User: The target is a DUF2007 domain-containing protein from Flavobacteriaceae.

Target sequence: MAFIKVFSGSLVEVQYVRQILQDQGIEPIVRDTTSSAAISGFGALTPNFQELFVHSDQEIKVKEIISSIK

Starting nanobody, numbered sequentially along the chain: QVQLQESGGGLVQPGGSLRLSCAASGFDFGINNMYWVRQAPEKGLEWVSTIGYVGGSTYYKDSVKGRFTVSRDNAKNTLYLQMNSLKPEDAAQYYCATELLGSEERNYRGQGTQVTVSS

Co-folded model of the target and the binder:
Amino acid sequence: MAFIKVFSGSLVEVQYVRQILQDQGIEPIVRDTTSSAAISGFGALTPNFQELFVHSDQEIKVKEIISSIK
Amino acid sequence: QVQLQESGGGLVQPGGSLRLSCAASGFDFGINNMYWVRQAPEKGLEWVSTIGYVGGSTYYKDSVKGRFTVSRDNAKNTLYLQMNSLKPEDAAQYYCATELLGSEERNYRGQGTQVTVSS
């Protein structure tokens, strides 16, 4: 399995979560949602959202890290 | 197992207000973006609003900015949409929606609640 989406949010939120993941040795891929209309299936998309992707083998660890940020 | 149940729709006059609710279960509500979308007769689905979960940022379609307010109560697993200054063009079936992240099934929406604005 290649990359899976683990987070979506504003530029500021994505950069914050990316930094936390990088501190744990995880290198996520950042994608801009302006080209991602097919992902939502809901028509007009949330403007300026970005998405974080990780390898599928990192899914459990990454979700644990992100859920702890609240 | 994912369930989304909207409520609070009804008939209002132009300029009126309604508050929609969406009760959520079967997934971790507090770590998913939540969306409001709507569909008018003979039209496709239209995105209305998004609320995130890290930082709690809110986003709106331009035509509803300043009139609609999205909010969430993670303790009650409930999403809200406060709709003020309603216009005839806001009349639609309103749905709450979410995308589960990761490798699982992705998109869910409820059955919707009808908002009617008489002119």
């Amino acid at each position: 399995m290649a990359f899976i989406k683990v987070f979506s949010g504003s530029l500021v939120e994505v950069q914050y979560v990316r930094q936390i993941l990088q501190d744990q040795g995880i290198e996520p891929i950042v994608r801009d949602t302006t080209s991602s209309a097919a992902i939502s299936g809901f028509g007009a998309l949330t403007p300026n959202f970005q998405e974080l992707f990780v390898h599928s083998d990192q899914e459990i660890k990454v979700k644990e890290i992100i859920s702890s940020i609240k | 197992q994912v369930q989304l149940q909207e409520s609070g729709g009804g008939l209002v006059q132009p300029g009126g207000s309604l508050r929609l609710s969406c009760a959520a279960s079967g997934f971790d509500f507090g770590i998913n973006n939540m969306y409001w979308v709507r569909q008018a007769p003979e039209k496709g689905l239209e995105w209305v609003s998004t609320i995130g979960y890290v930082g709690g940022s809110t986003y709106y379609k331009d035509s509803v900015k300043g009139r609609f307010t999205v909010s969430r109560d993670n303790a009650k697993n409930t999403l809200y949409l406060q709709m003020n200054s309603l216009k005839p063009e806001d009349a639609a079936q309103y749905y709450c929606a979410t995308e589960l992240l990761g490798s699982e099934e992705r998109n869910y929406r409820g059955q919707g609640t009808q908002v009617t604005v008489s002119s």

Advisor: All structures and outcomes here are computed predictions rather than measurements, so real binding may differ.

User: Is G30S/S57L in the binder tolerated without loss of affinity?

Advisor: Yes, and predicted affinity even improves. In CDR2, Ser57 hydrogen-bonds to the target's helical Glu13, whereas Leu57 packs against it, plausibly along the nonpolar part of the side chain. In CDR1, Gly30 grazes target Lys70, and Ser30 has no stable contact. The leucine looks the likelier contributor, but neither substitution is tested alone. Both are carried forward.

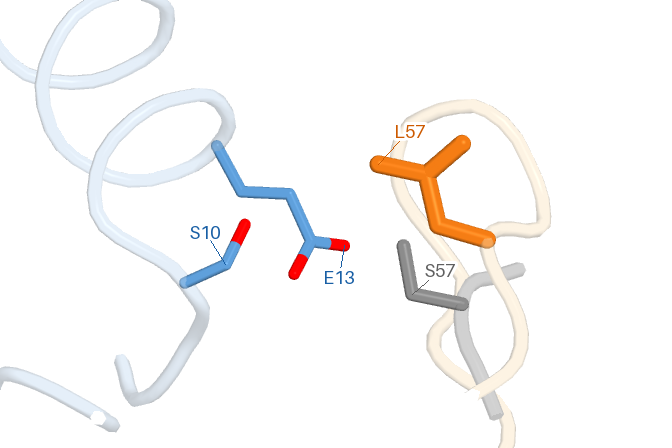
S57L beside target Ser10 and Glu13, with the old side chain gray, the new one orange and target residues blue. Only one of the repeated predictions is pictured each time, with dashes for its possible hydrogen bonds; a bond that most other predictions lack is treated as absent in the text.

User: Does L57N/N107S impair binding to the target?

Advisor: No, predicted binding is left about the same. Asn57 trades packing on target Glu13 for a hydrogen bond, while Ser107 in CDR3 rests against target Phe42 as Asn107 does. Glu13 may accept either kind of partner, although the two substitutions could also offset each other. The best design so far keeps Leu57 and Asn107.

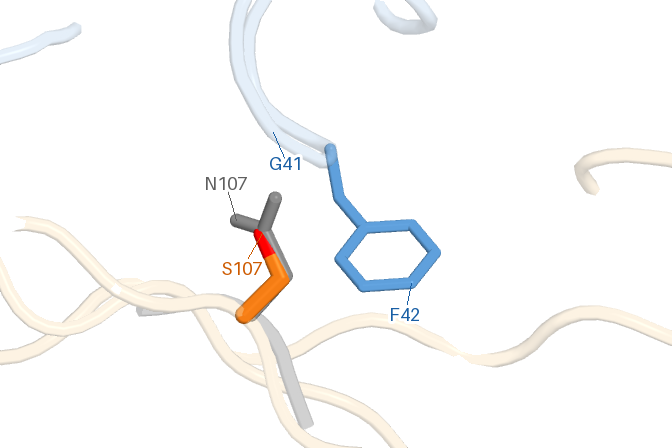
N107S beside target Gly41 and Phe42.

User: Would N107Y strengthen how the binder grips the target?

Advisor: No, it weakens the modelled grip. Tyr107 retains the packing on target Phe42, reaches Ser40 and Leu45, and hydrogen-bonds to Lys5. Elsewhere, binder Asn33 gains a hydrogen bond to target Ser8, and binder Glu105 settles against Lys5. These added contacts do not explain the decline, and Asn107 stays.

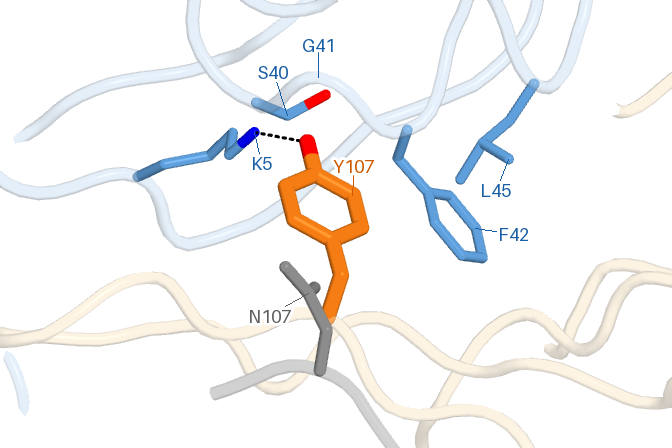
N107Y with target Lys5, Ser40, Phe42 and Leu45.

User: Does Y53D confer improved recognition of the target?

Advisor: No, predicted recognition worsens sharply. Tyr53 in CDR2 lies against Phe7 on a target strand and Ile66 on a target helix. With aspartate, the binder cannot be placed reliably. A short, charged side chain probably covers these hydrophobic residues poorly and is costly to withdraw from water.

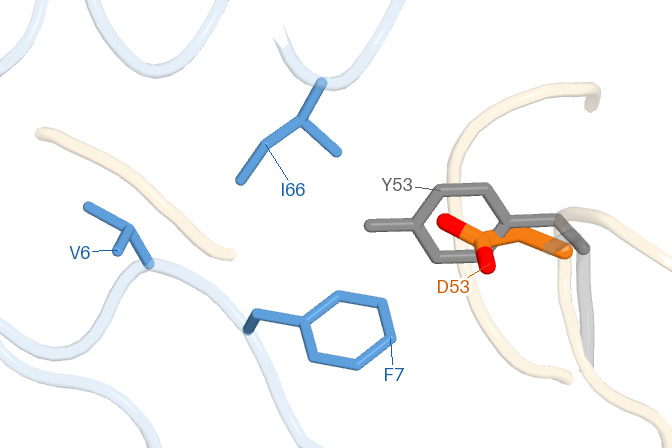
Y53D overlaid on the earlier design's pose, near target Phe7 and Ile66.

User: Is Y59M tolerated without loss of affinity?

Advisor: No, a large loss of affinity is predicted. In the best design so far, Tyr59 of CDR2 hydrogen-bonds to target Ser10 and Glu13 and packs against Ser10, Thr46 and Phe49. The methionine candidate has no dependable bound structure. Methionine is hydrophobic but lacks the flat ring and hydroxyl that appear to let tyrosine do both jobs.

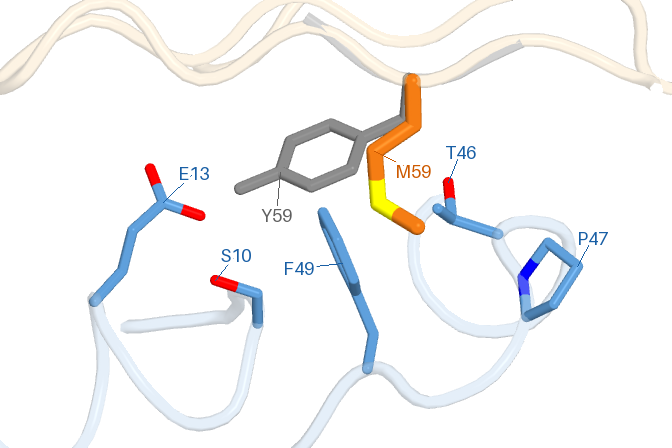
Y59M overlaid on the earlier design's pose, near target Ser10, Glu13, Thr46 and Phe49.

User: Does E99Y impair binding?

Advisor: Yes, computed binding is severely impaired. Glu99 in CDR3 forms a salt bridge with Lys5 on a target strand, and with tyrosine the binding arrangement becomes uncertain. Losing the negative charge is a likely cause, though the bulk of the ring may add to it.

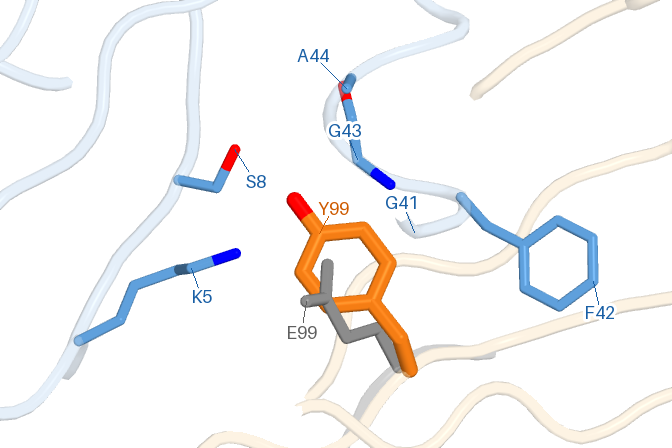
E99Y overlaid on the earlier design's pose, near target Lys5, Ser8 and Phe42.

User: Would Y108R strengthen the binder's grip?

Advisor: No, the grip is expected to be far weaker. Tyr108 in CDR3 only brushes the target's loop residue Phe42, yet arginine leaves no convincing model of the complex. So light a contact does not account for the loss. The tyrosine might support the shape of CDR3, but that is conjecture.

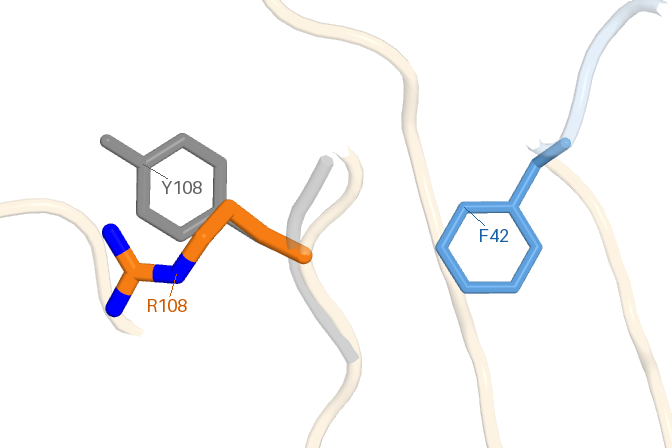
Y108R overlaid on the earlier design's pose, near target Phe42.

User: Does G102V/S103W improve recognition of the target?

Advisor: No, modelled recognition is much worse. In CDR3, Gly102 makes a backbone-to-backbone hydrogen bond with target Lys5, and Ser103 bonds to target Glu59 through both backbone and side chain. The new residues cannot be positioned with confidence. Valine restricts the backbone and tryptophan needs much more room, so either could disrupt this close approach.

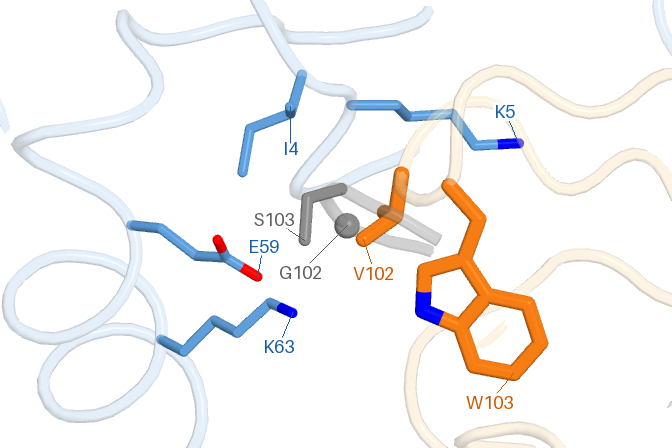
G102V/S103W with target Ile4, Lys5, Glu59 and Lys63.

User: Is T50S tolerated without loss of affinity?

Advisor: No, predicted affinity falls steeply. Thr50 in CDR2 hydrogen-bonds to Thr46 and leans on Phe49, both target loop residues. Serine keeps a hydroxyl but yields no reliable complex. The missing methyl group may supply the packing or hold the hydroxyl in position, though the effect is large for so small a change.

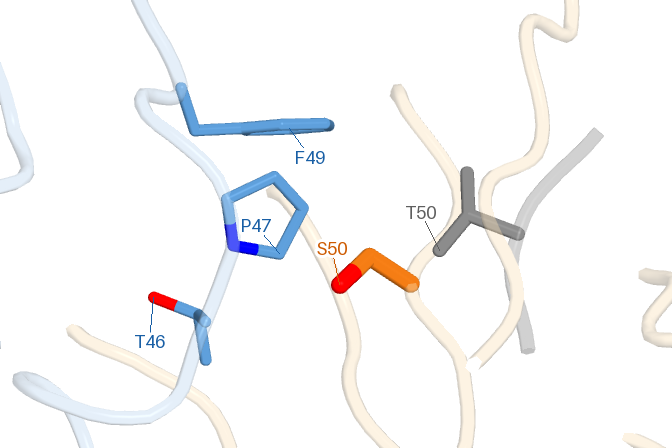
T50S with target Thr46, Pro47 and Phe49.

User: Does S103G impair binding to the target?

Advisor: Yes, predicted binding is impaired. Ser103's hydrogen bonds to target Glu59 disappear, and Gly103 makes only glancing contact with target Ile4. Binder Leu101 also loses its backbone hydrogen bond to target Lys63. This suggests that serine both engages the target helix and steadies the neighboring part of CDR3, so it is retained.

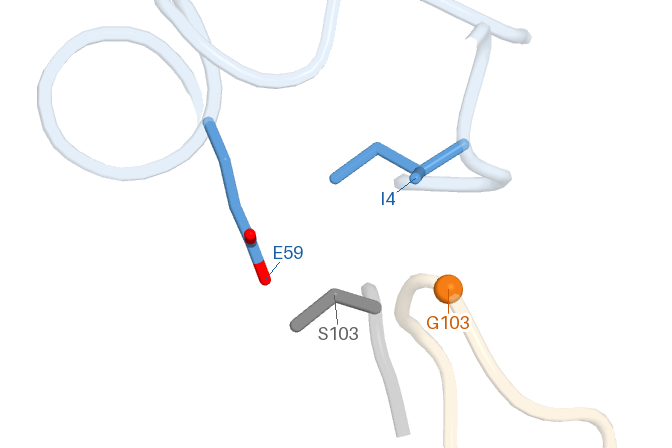
S103G with target Ile4 and Glu59.

User: Would N33Q/V54I strengthen the hold on the target?

Advisor: No, the computed hold weakens greatly, and no clear binding mode emerges. Asn33 in CDR1 hydrogen-bonds to the backbone of target Ser8, while Val54 in CDR2 nestles among target Phe7, Tyr16, Val17 and Ile69. Each substitution preserves the chemistry but adds a carbon, which could misalign the hydrogen bond or crowd the hydrophobic cluster. Their effects cannot be separated here.

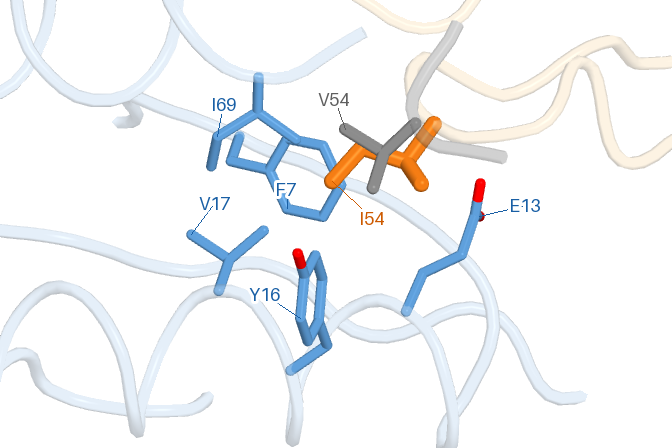
V54I with target Phe7, Tyr16, Val17 and Ile69.

User: Does V54R confer improved recognition?

Advisor: No, recognition is predicted to be far poorer. Valine's compact, nonpolar side chain sits where the target's strand residue Phe7 meets helical Tyr16, Val17 and Ile69. Arginine gives no trustworthy placement, probably because it is too long and too highly charged for that space.

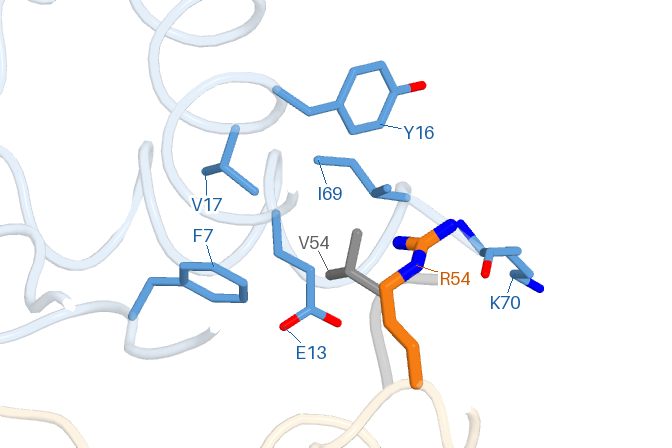
V54R with target Phe7, Tyr16, Val17, Ile69 and Lys70.

User: Is V54N tolerated without loss of affinity?

Advisor: No, much of the modelled affinity is lost, and the bound arrangement is again uncertain. Asparagine is close to valine in size but would bring a polar amide into the same hydrophobic cluster. Together with the arginine and, less directly, the isoleucine candidate, this suggests that the site needs a side chain both small and nonpolar. Val54 stays.

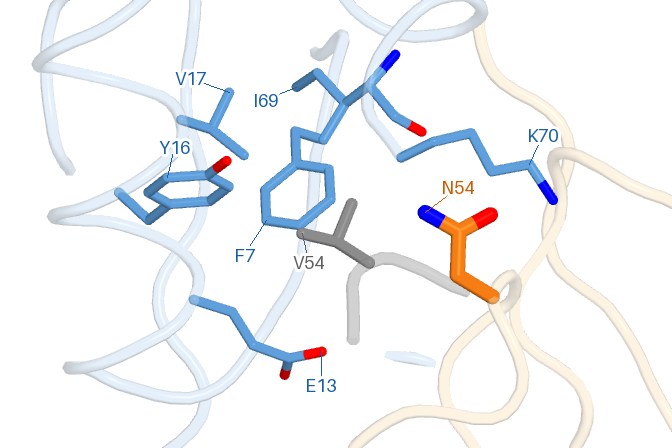
V54N overlaid on the earlier design's pose, near target Phe7, Tyr16, Val17 and Ile69.

User: Does Y53F impair binding?

Advisor: Yes, binding is expected to suffer badly, with no well-defined complex. Phenylalanine keeps the ring that Tyr53 sets against target Phe7 and Ile66 and lacks only the hydroxyl. That group has no evident hydrogen bond to the target, so the contacts leave the result unexplained. An aromatic ring alone does not appear to be enough.

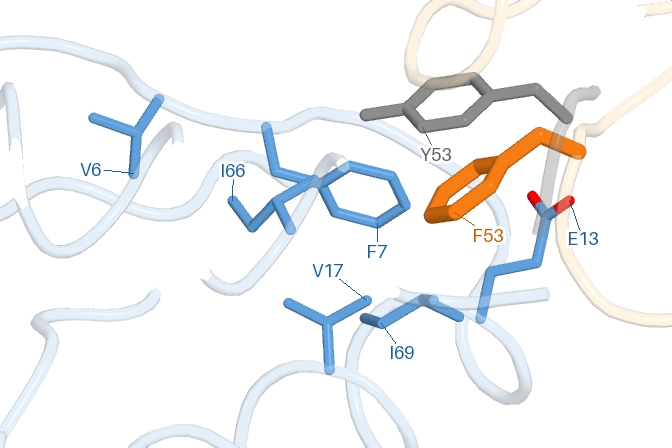
Y53F with target Phe7, Glu13, Val17, Ile66 and Ile69.

User: Would G55L strengthen how the binder grips the target?

Advisor: Yes, it strengthens predicted binding. Gly55 in CDR2 has no lasting contact, whereas Leu55 lies against Val12, Glu13 and Tyr16 on a target helix. Leucine probably extends the hydrophobic patch beside binder Val54, covering surface that glycine cannot reach. It joins Ser30 and Leu57 in the best design so far.

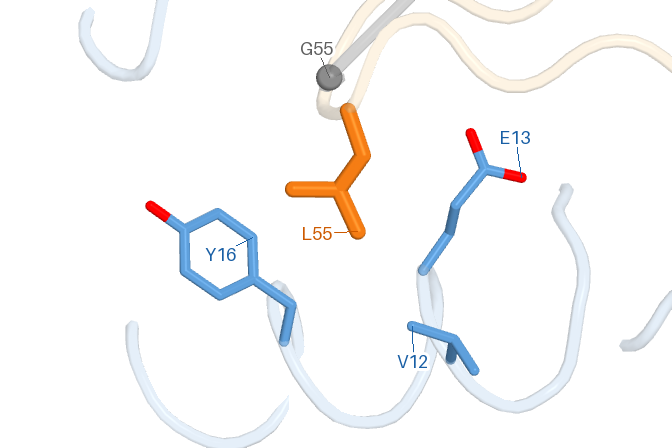
G55L with target Val12, Glu13 and Tyr16.

User: Does I31D confer improved recognition of the target?

Advisor: Yes, computed recognition improves. Ile31 in CDR1 simply rests against Ser67 on a target helix. Asp31 keeps that contact, adds a hydrogen bond to Ser67, and packs against target Lys70 while forming a salt bridge with it. A carboxylate seems a better match than a hydrocarbon for this hydroxyl and positive charge. The substitution is carried forward.

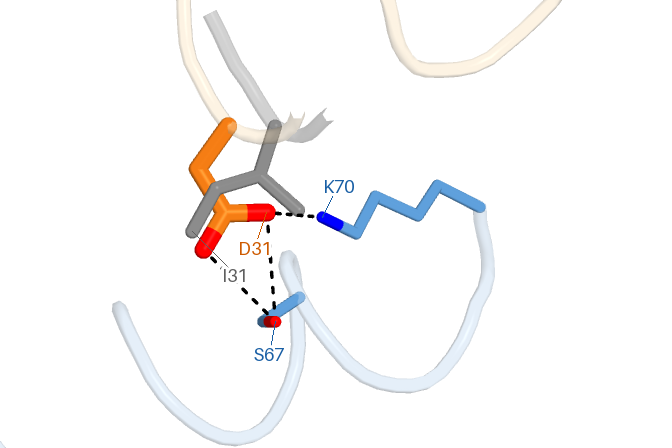
I31D with target Ser67 and Lys70.

User: Which design ranks best overall?

Advisor: The candidate carrying G30S/I31D/G55L/S57L ranks far above the start in predicted binding, and its interface is modelled with confidence. In this complex, binder Ser30 also hydrogen-bonds to target Lys70, and binder Glu105 forms a salt bridge with target Lys5.

Its sequence: QVQLQESGGGLVQPGGSLRLSCAASGFDFSDNNMYWVRQAPEKGLEWVSTIGYVLGLTYYKDSVKGRFTVSRDNAKNTLYLQMNSLKPEDAAQYYCATELLGSEERNYRGQGTQVTVSS

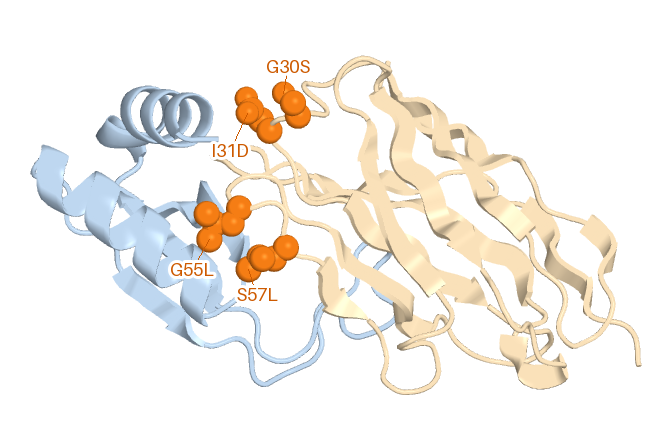
The whole final complex, with the target pale blue, the binder pale orange and side chains that differ from the start as orange spheres.

User: What does this target want from a binder?

Advisor: The predictions favor a closely fitted CDR2. That means Tyr53 against target Phe7 and Ile66, a small nonpolar Val54 in the adjoining hydrophobic cluster, and Leu55 over target Glu13 and Tyr16. Binder Thr50 and Tyr59 combine packing with hydrogen bonding around target Ser10, Thr46 and Phe49. Position 57 seems more permissive, although it changes only in paired substitutions.

In CDR1 and CDR3, they favor acidic side chains facing the target's lysines, with Asp31 at Lys70 and Glu99 at Lys5. They also favor keeping the hydrogen bonds from Ser103 to target Glu59 and, on less direct evidence, from Asn33 and Gly102 to the target's backbone.

The predictions argue against charged or polar side chains at binder position 54, tyrosine at 107, arginine at 108, and added bulk at 102 and 103 together. Even the conservative T50S and Y53F are costly. The clearest predicted gains come from covering nearby hydrophobic surface and pairing with a nearby charge while leaving the central contacts intact.